Substitutions in a nanobody designed against a DUF3168 domain-containing protein

Target, a DUF3168 domain-containing protein from Lactobacillales (possibly a single domain of it): MIDLISELTTAFRTVVPESFYLKNNKETVIYPYLTFSYTGEPLAKNIKGFYLDVDIFDDNGKDNERIEQAMSQLVDFVDNDDNRIMTDELFIRFDYIKPNPIPTNSDTLQRRYAQIYVRADWRNK

Starting nanobody, numbered sequentially along the chain: QLQLVESGGGLVQAGGSMRLSCAASRDIIGLVLGWHRQAPGKQRELVAKIGNVHIYYADSVKGRFTISRDNTKNTVYLQMNSLKVEDTAVYYCAARRGRNKDPYWGQGTQVTVSS

Backbone model:
Amino acid sequence: MIDLISELTTAFRTVVPESFYLKNNKETVIYPYLTFSYTGEPLAKNIKGFYLDVDIFDDNGKDNERIEQAMSQLVDFVDNDDNRIMTDELFIRFDYIKPNPIPTNSDTLQRRYAQIYVRADWRNK
Amino acid sequence: QLQLVESGGGLVQAGGSMRLSCAASRDIIGLVLGWHRQAPGKQRELVAKIGNVHIYYADSVKGRFTISRDNTKNTVYLQMNSLKVEDTAVYYCAARRGRNKDPYWGQGTQVTVSS
Repeated sequence: MIDLISELTTAFRTVVPESFYLKNNKETVIYPYLTFSYTGEPLAKNIKGFYLDVDIFDDNGKDNERIEQAMSQLVDFVDNDDNRIMTDELFIRFDYIKPNPIPTNSDTLQRRYAQIYVRADWRNK
Repeated sequence: QLQLVESGGGLVQAGGSMRLSCAASRDIIGLVLGWHRQAPGKQRELVAKIGNVHIYYADSVKGRFTISRDNTKNTVYLQMNSLKVEDTAVYYCAARRGRNKDPYWGQGTQVTVSS
């Protein structure tokens, strides 16, 4: 699990440099930033499926272009088969991404949500 | 619509070096970009490609060519060292946005390696 979280964090940072598992704990927050969490399910003994809940946050007032671009970049990343992760011990395949518009009650904080389904295969275990 | 413009081609002596550039008309984060080449009378072949994480090289260019990207400039580069006459071709930049979609292609730039 630590290896999965580490690899996913590294991969998401190639899209949104400020990417974090669960929450952004930095004292000074840099926007936009991405957070993710997961719910796992068994598919086979050595293969597990995960639903990732992914949020992108921005603080750009009424201008949504930057957060929409960040979400579009994430969609492009997930939807490109050549961006799969392959290490000596772990394969990660991104199966699909499902962006959902989420209304916010904040005039200053922007949020976009997506669900990503991934499959992980632990090699040699 | 994504447009790709190659530059940096020309004439070079064998053993020399050359750097190709490919400028994209918009943001390239999340895309896979690459270089292909086509010599006269031959099929276009993949030379190198670069995603957000992974880089691939054809066996014929490993150790001699280096692909890189600068996402802030929306530009992909191909550094070609130790050039051989067999590297003579038109070099095309390509970008792929998603699964099962046709790539976007540049116009090509000629590289001629003389002995």

All structures and binding outcomes came from computational predictions, and none was measured.

(1) With tyrosine in place of Ile29, in CDR1 of the nanobody, the variant scored below the starting design. Neither molecule could be placed reliably on the target, so no contacts were available to explain the difference. The starting design remained the running best.

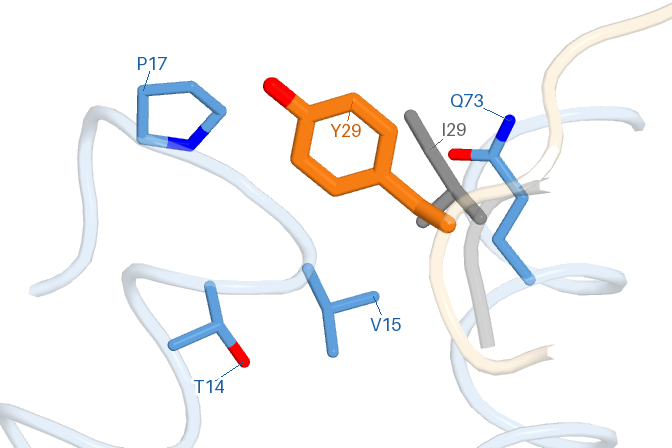
Tyrosine in place of Ile29 is shown with target Thr14, Val15 and Gln73 (old side chain gray, new side chain orange, target residues blue). These views use one predicted model apiece and draw its polar contacts as dashes; the text counts only contacts that most of the models share.

(2) Lysine in place of Arg97, in CDR3, left predicted affinity essentially unchanged. The lysine kept the positive charge and lay against target Asp76, but the uncertain placement of the starting design allowed no comparison with the arginine's contacts. The substitution was not carried forward.

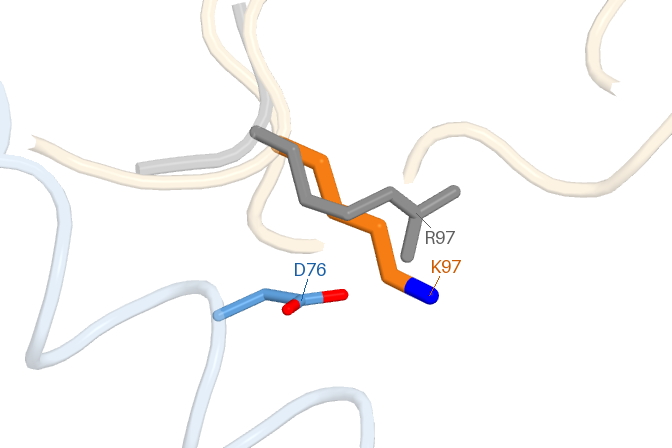
Lysine in place of Arg97 is shown with target Asp76.

(3) Alanine in place of Gly30, in CDR1, was disfavored by the calculation. Alanine adds a methyl group and restricts the backbone, but without a dependable model of either complex, the cause remained open. Gly30 was retained.

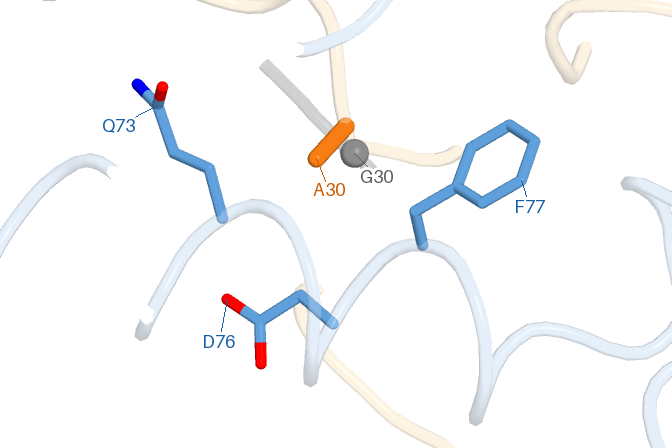
Alanine in place of Gly30 is shown with target Gln73, Asp76 and Phe77.

(4) With serine in place of Arg96, in CDR3, predicted affinity rose. The previously uncertain complex now had a defined arrangement, in which Ser96 formed a hydrogen bond to target Asn80. A small polar side chain probably suited this target loop better than a long, charged one. This variant became the running best.

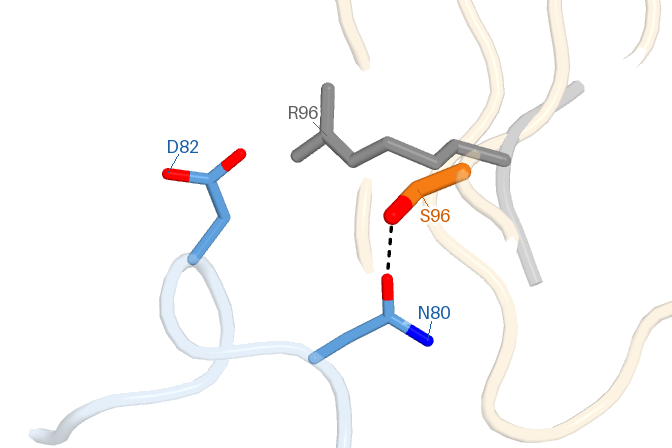
Serine in place of Arg96 is shown with target Asn80 and Asp82.

(5) The variant with asparagine in place of Arg26, in CDR1, was predicted to bind worse than the running best. Arg26 had formed a salt bridge with Asp76 on a target helix, which the shorter, neutral asparagine could not reproduce. That loss was a likely cause, although the variant's own contacts could not be assigned. Arg26 was kept.

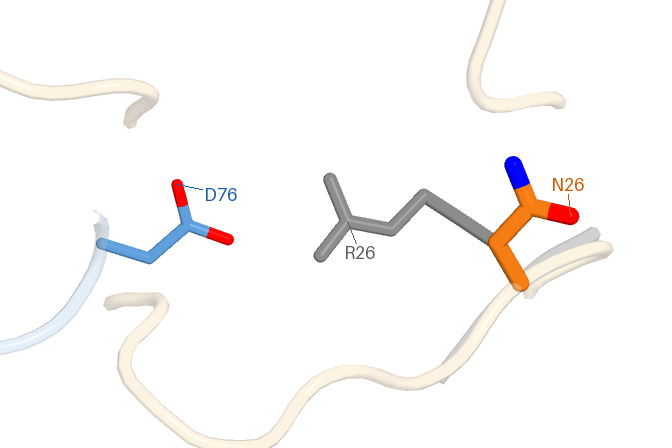
Asparagine in place of Arg26 is shown with target Asp76.

(6) Leucine in place of Val32, in CDR1, was strongly disfavored by the calculation. Valine had rested against target Asn80 and Asp82, whereas the leucine variant had no well-defined position on the target. The space beside this loop may have been too tight for a longer side chain, and valine was retained.

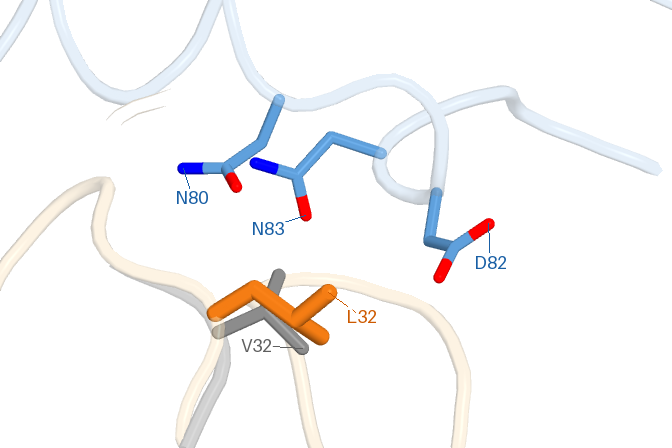
Leucine in place of Val32 is shown with target Asn80, Asp82 and Asn83.

(7) With phenylalanine in place of Arg99, in CDR3, predicted affinity fell sharply. The arginine had formed a salt bridge with target Asp79 and hydrogen bonds to the backbone of target Val78, Phe94 and Asp95. A phenyl ring offers neither charge nor hydrogen-bond donors, which probably explained why no reliable complex emerged. The running best was unchanged.

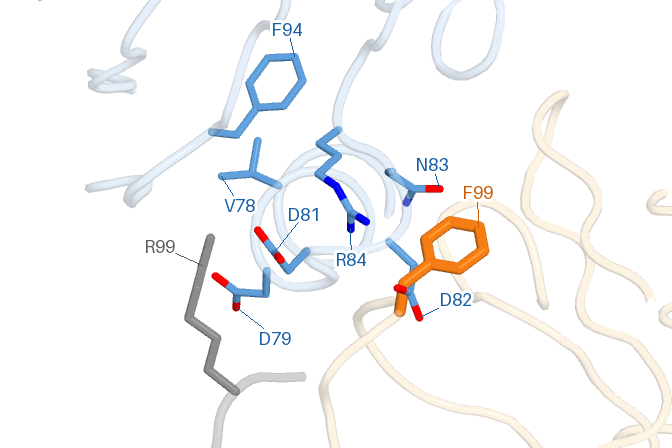
Phenylalanine in place of Arg99 is overlaid on the earlier design's pose, with target Val78, Asp79, Asp81 and Phe94.

(8) A variant combining glycine in place of Leu31 (CDR1) with tyrosine in place of Val53 (CDR2) scored far below the running best. Leu31 had lain against target Asp76 and Val53 against target Phe77, while the variant's placement was uncertain. Lost packing at position 31 or excess bulk at position 53 could have been responsible, but the effects were not separable. Neither substitution was kept.

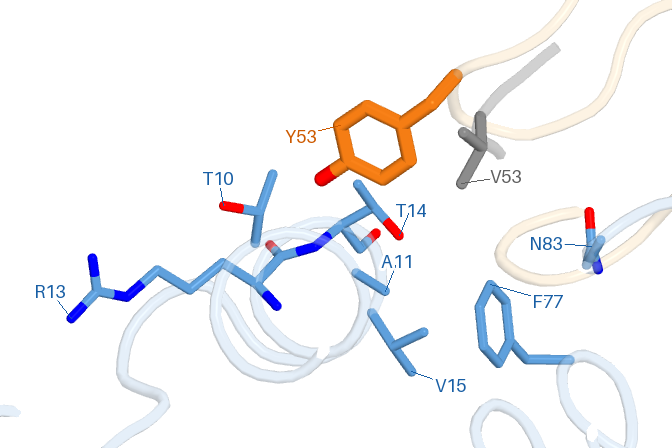
Tyrosine in place of Val53 is overlaid on the earlier design's pose, with target Ala11, Thr14, Phe77 and Asn83.

(9) Asparagine in place of His54, in CDR2, was strongly favored by the calculation. Histidine had formed a hydrogen bond to the backbone of target Arg84; asparagine preserved it and also reached the backbone of target Asp82. The compact amide, both a donor and an acceptor, appeared to match the exposed main chain of this loop better than the ring had. The variant, carrying Asn54 and Ser96, became the running best.

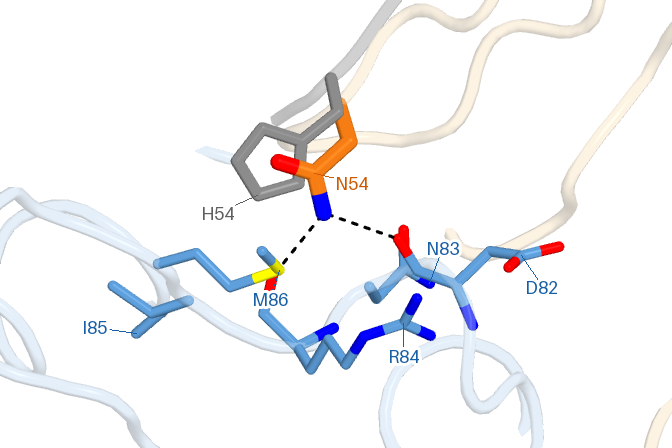
Asparagine in place of His54 is shown with target Asp82, Asn83 and Arg84.

(10) With alanine in place of Gly30 and asparagine in place of Tyr56 (CDR2), the nanobody was predicted to bind much worse. The Gly30 backbone had formed hydrogen bonds to target Asn80 and Asn83, whereas Tyr56 had made no persistent contact. The variant gave no trustworthy complex and was set aside. Alanine was the likelier cause, having been disfavored alone in variant 3, although a contribution from position 56 could not be excluded.

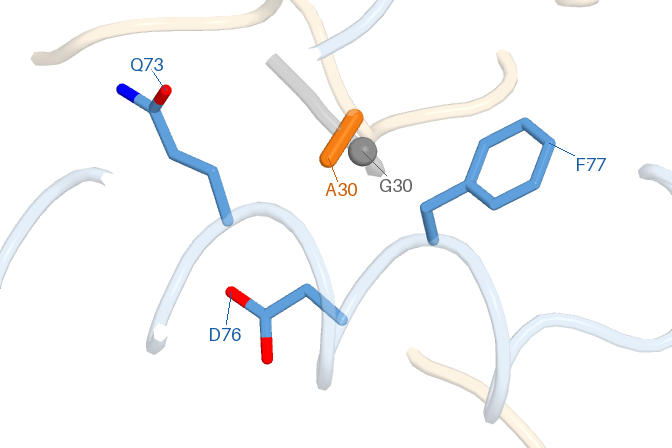
Alanine in place of Gly30 is shown with target Gln73, Asp76 and Phe77.

(11) Alanine in place of Arg99 caused a steep fall in predicted affinity. In the running best, the arginine formed salt bridges with target Asp79 and Asp81, along with hydrogen bonds to the target backbone at Val78, Asp79, Phe94 and Asp95. Alanine only grazed target Asp79, and the salt bridge between nanobody Arg26 and target Asp76 also disappeared. Together with variant 7, this suggested that the acidic site called for the charge and hydrogen bonding of arginine, which neither a large nor a small nonpolar group supplied. Arg99 was kept.

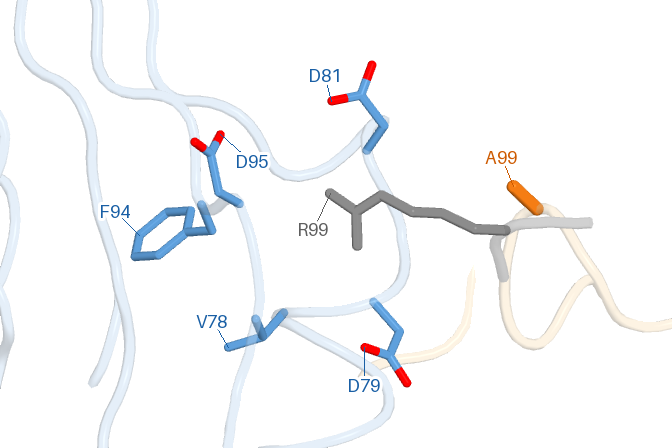
Alanine in place of Arg99 is shown with target Val78, Asp79, Asp81, Phe94 and Asp95.

(12) A variant combining tyrosine in place of Asp27 (CDR1) with leucine in place of Val53 scored above the running best. Asp27 had formed hydrogen bonds to target Gln69 and Gln73; tyrosine instead lay along target Gln69, Ser72 and Gln73 and formed a hydrogen bond to target Asp76. Leucine preserved the valine's contact with target Phe77 and extended to target Ala11, Asn83 and Arg84. Broader packing at either site, or removal of a negative charge near an acidic surface, may have helped, but neither substitution was tested alone. Both were carried into the new running best.

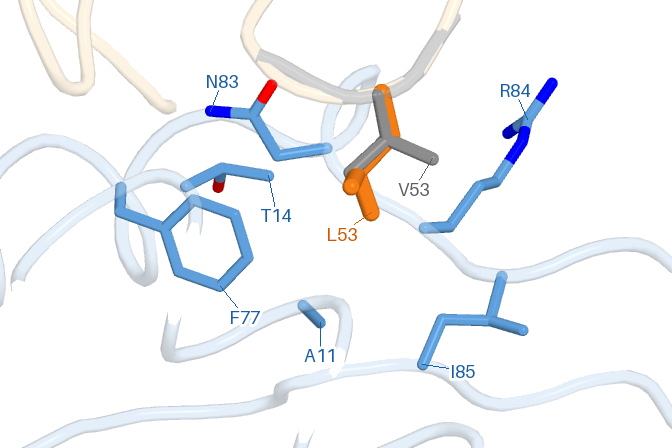
Leucine in place of Val53 is shown with target Ala11, Phe77, Asn83 and Arg84.

(13) With lysine in place of Gly30, the nanobody was predicted to bind far worse. Glycine had brought its backbone within hydrogen-bonding distance of target Asn80 and Asn83, and so close an approach probably left no room for a long side chain. The variant could not be positioned with confidence and was not retained.

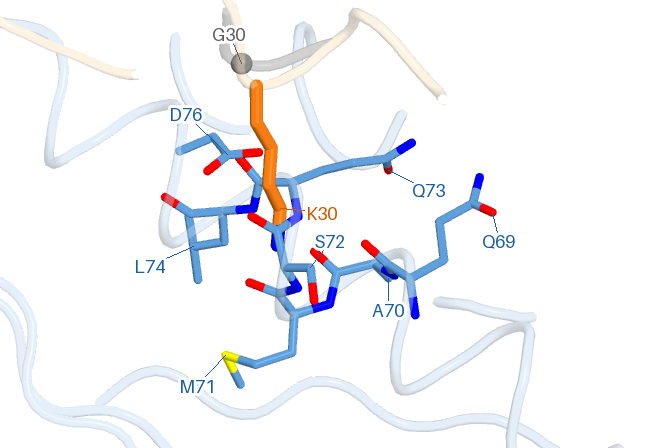
Lysine in place of Gly30 is overlaid on the earlier design's pose, with target Ser72, Gln73 and Asp76.

(14) Histidine in place of Gly98, in CDR3, scored about level with the running best. Glycine had only brushed target Asp79 and Asn80, whereas histidine formed a hydrogen bond to that aspartate. Elsewhere, the backbones of nanobody Asn52, Leu53 and Asn54 gained hydrogen bonds to target Asp82. However, nanobody Gly30 and Asn52 lost their backbone bonds to target Asn83, and nanobody Lys49 lost its salt bridge with target Asp82. The gains and losses apparently offset each other, and Gly98 was kept.

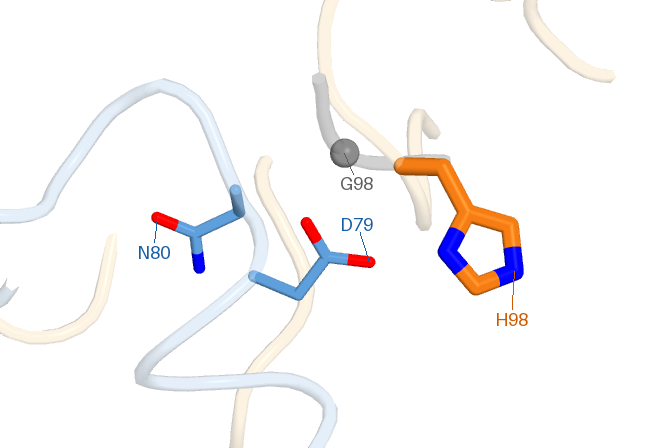
Histidine in place of Gly98 is shown with target Asp79 and Asn80.

(15) Threonine in place of Ile29, together with phenylalanine in place of Val32, was heavily disfavored by the calculation. Each position kept its partners: target Val15 and Gln73 for position 29, and target Asn80 and Asp82 for position 32. However, the hydrogen bonds from nanobody Ser96 to target Asn80 and from nanobody Arg99 to the backbone of target Val78 were lost. Crowding by phenylalanine would agree with variant 6, but the more polar threonine might also have contributed. Neither was carried forward.

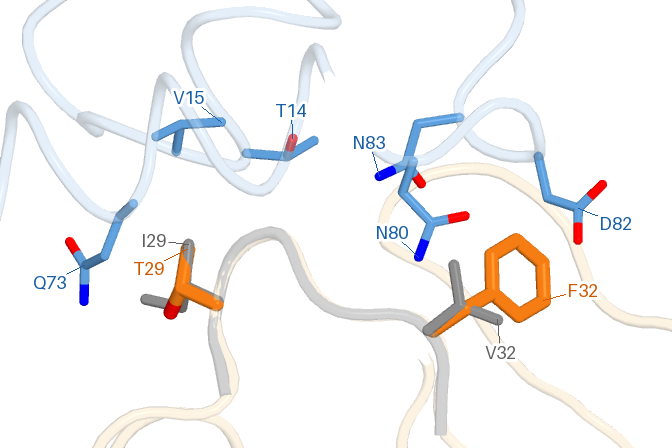
Threonine in place of Ile29 and phenylalanine in place of Val32 are shown with target Val15, Gln73, Asn80 and Asp82.

(16) With leucine in place of Gly30 and histidine in place of Ser96, predicted affinity fell sharply. Both replaced residues had formed hydrogen bonds to target Asn80, and Gly30 also to target Asn83, while the variant yielded no dependable arrangement. Added bulk at either position may have obstructed the approach to this loop, in keeping with the results for Lys30 and Arg96. The running best stood.

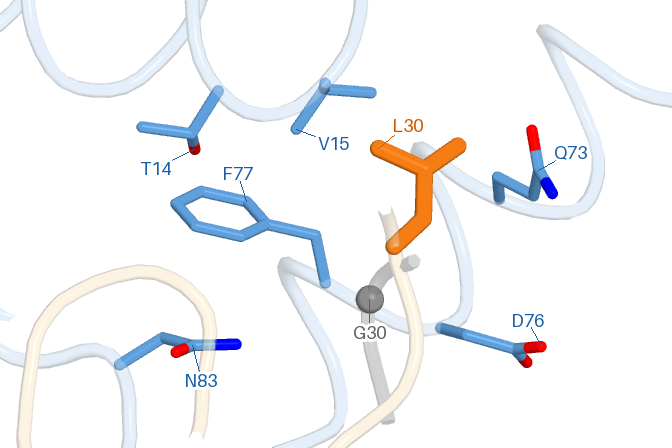
Leucine in place of Gly30 is shown with target Gln73, Asp76, Phe77 and Asn83.

(17) The variant with alanine in place of Gly30 and valine in place of Leu53 scored far below the running best. Alanine lay against target Gln73, Asp76 and Phe77, without the glycine's backbone hydrogen bonds to target Asn80 and Asn83. Valine lost the leucine's packing with target Ala11 and Phe77 and only skimmed target Asn83 and Arg84. Nanobody Arg99 also lost its bond to the backbone of target Val78. The added methyl group may have held CDR1 away from the target loop, although its effect could not be separated from the shortening at position 53. Both substitutions were discarded.

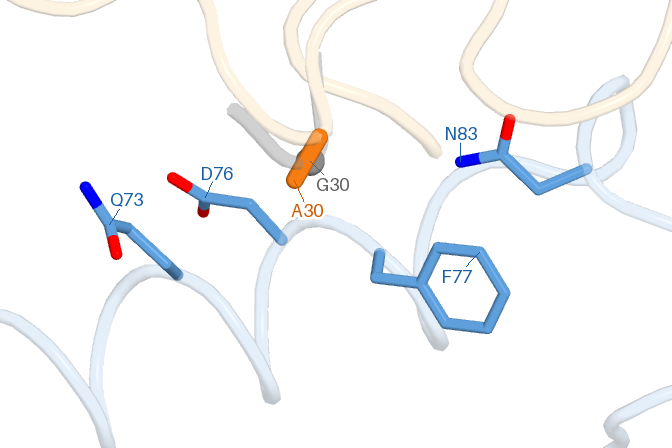
Alanine in place of Gly30 is shown with target Gln73, Asp76, Phe77 and Asn83.

(18) Threonine in place of Val32, combined with asparagine in place of Tyr56, made no appreciable difference to predicted affinity. Threonine, similar to valine in size and branching, formed hydrogen bonds to target Asn80 and Asp82 where valine had packed. Neither residue at position 56 engaged the target consistently. Nanobody Arg99 gained a backbone hydrogen bond to target Asp81 but lost bonds to the backbone of target Val78 and Asp79, and nanobody Ser96 lost its bond to target Asn80. These exchanges may have cancelled out, and the variant was not adopted.

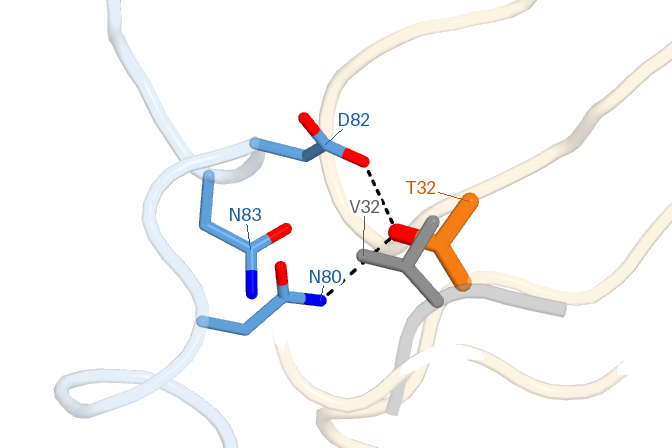
Threonine in place of Val32 is shown with target Asn80, Asp82 and Asn83.

The best design overall was variant 12: QLQLVESGGGLVQAGGSMRLSCAASRYIIGLVLGWHRQAPGKQRELVAKIGNLNIYYADSVKGRFTISRDNTKNTVYLQMNSLKVEDTAVYYCAASRGRNKDPYWGQGTQVTVSS

It carried tyrosine in place of Asp27, leucine in place of Val53, asparagine in place of His54 and serine in place of Arg96. It was predicted to bind far better than the starting design, and its interface was modelled with moderate confidence.

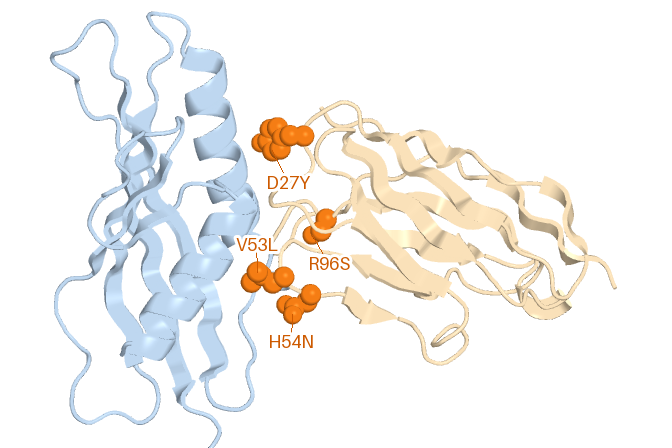
The whole final complex is shown with the target in pale blue, the nanobody in pale orange and the side chains that differ from the start as orange spheres.

Overall, the predictions favored a binder that met the acidic target segment from Asp76 to Asp82 with positive charge and the adjoining loop with compact polar groups. On the nanobody, this meant Arg99 beside target Asp79 and Asp81, Arg26 at target Asp76, Ser96 at target Asn80 and Asn54 along the backbone of target Asp82 and Arg84. For packing, they favored Tyr27 along the target helix bearing Gln73 and Leu53 against target Ala11 and Phe77, although these were supported only as a pair. Nanobody Ile29, Leu31, Lys49 and Asn52 completed the modelled interface, with preferences that were less well defined or untested.

The predictions also favored keeping glycine at nanobody position 30 and a small branched residue at position 32, where valine served and threonine was tolerated alongside Asn56. The changes tried at positions 97 and 98 brought no computed gain. The changes to avoid, according to the calculation, were adding a side chain at position 30, enlarging the residue at 32 or 96, placing tyrosine at 29 and replacing Arg26 or Arg99 with an uncharged residue.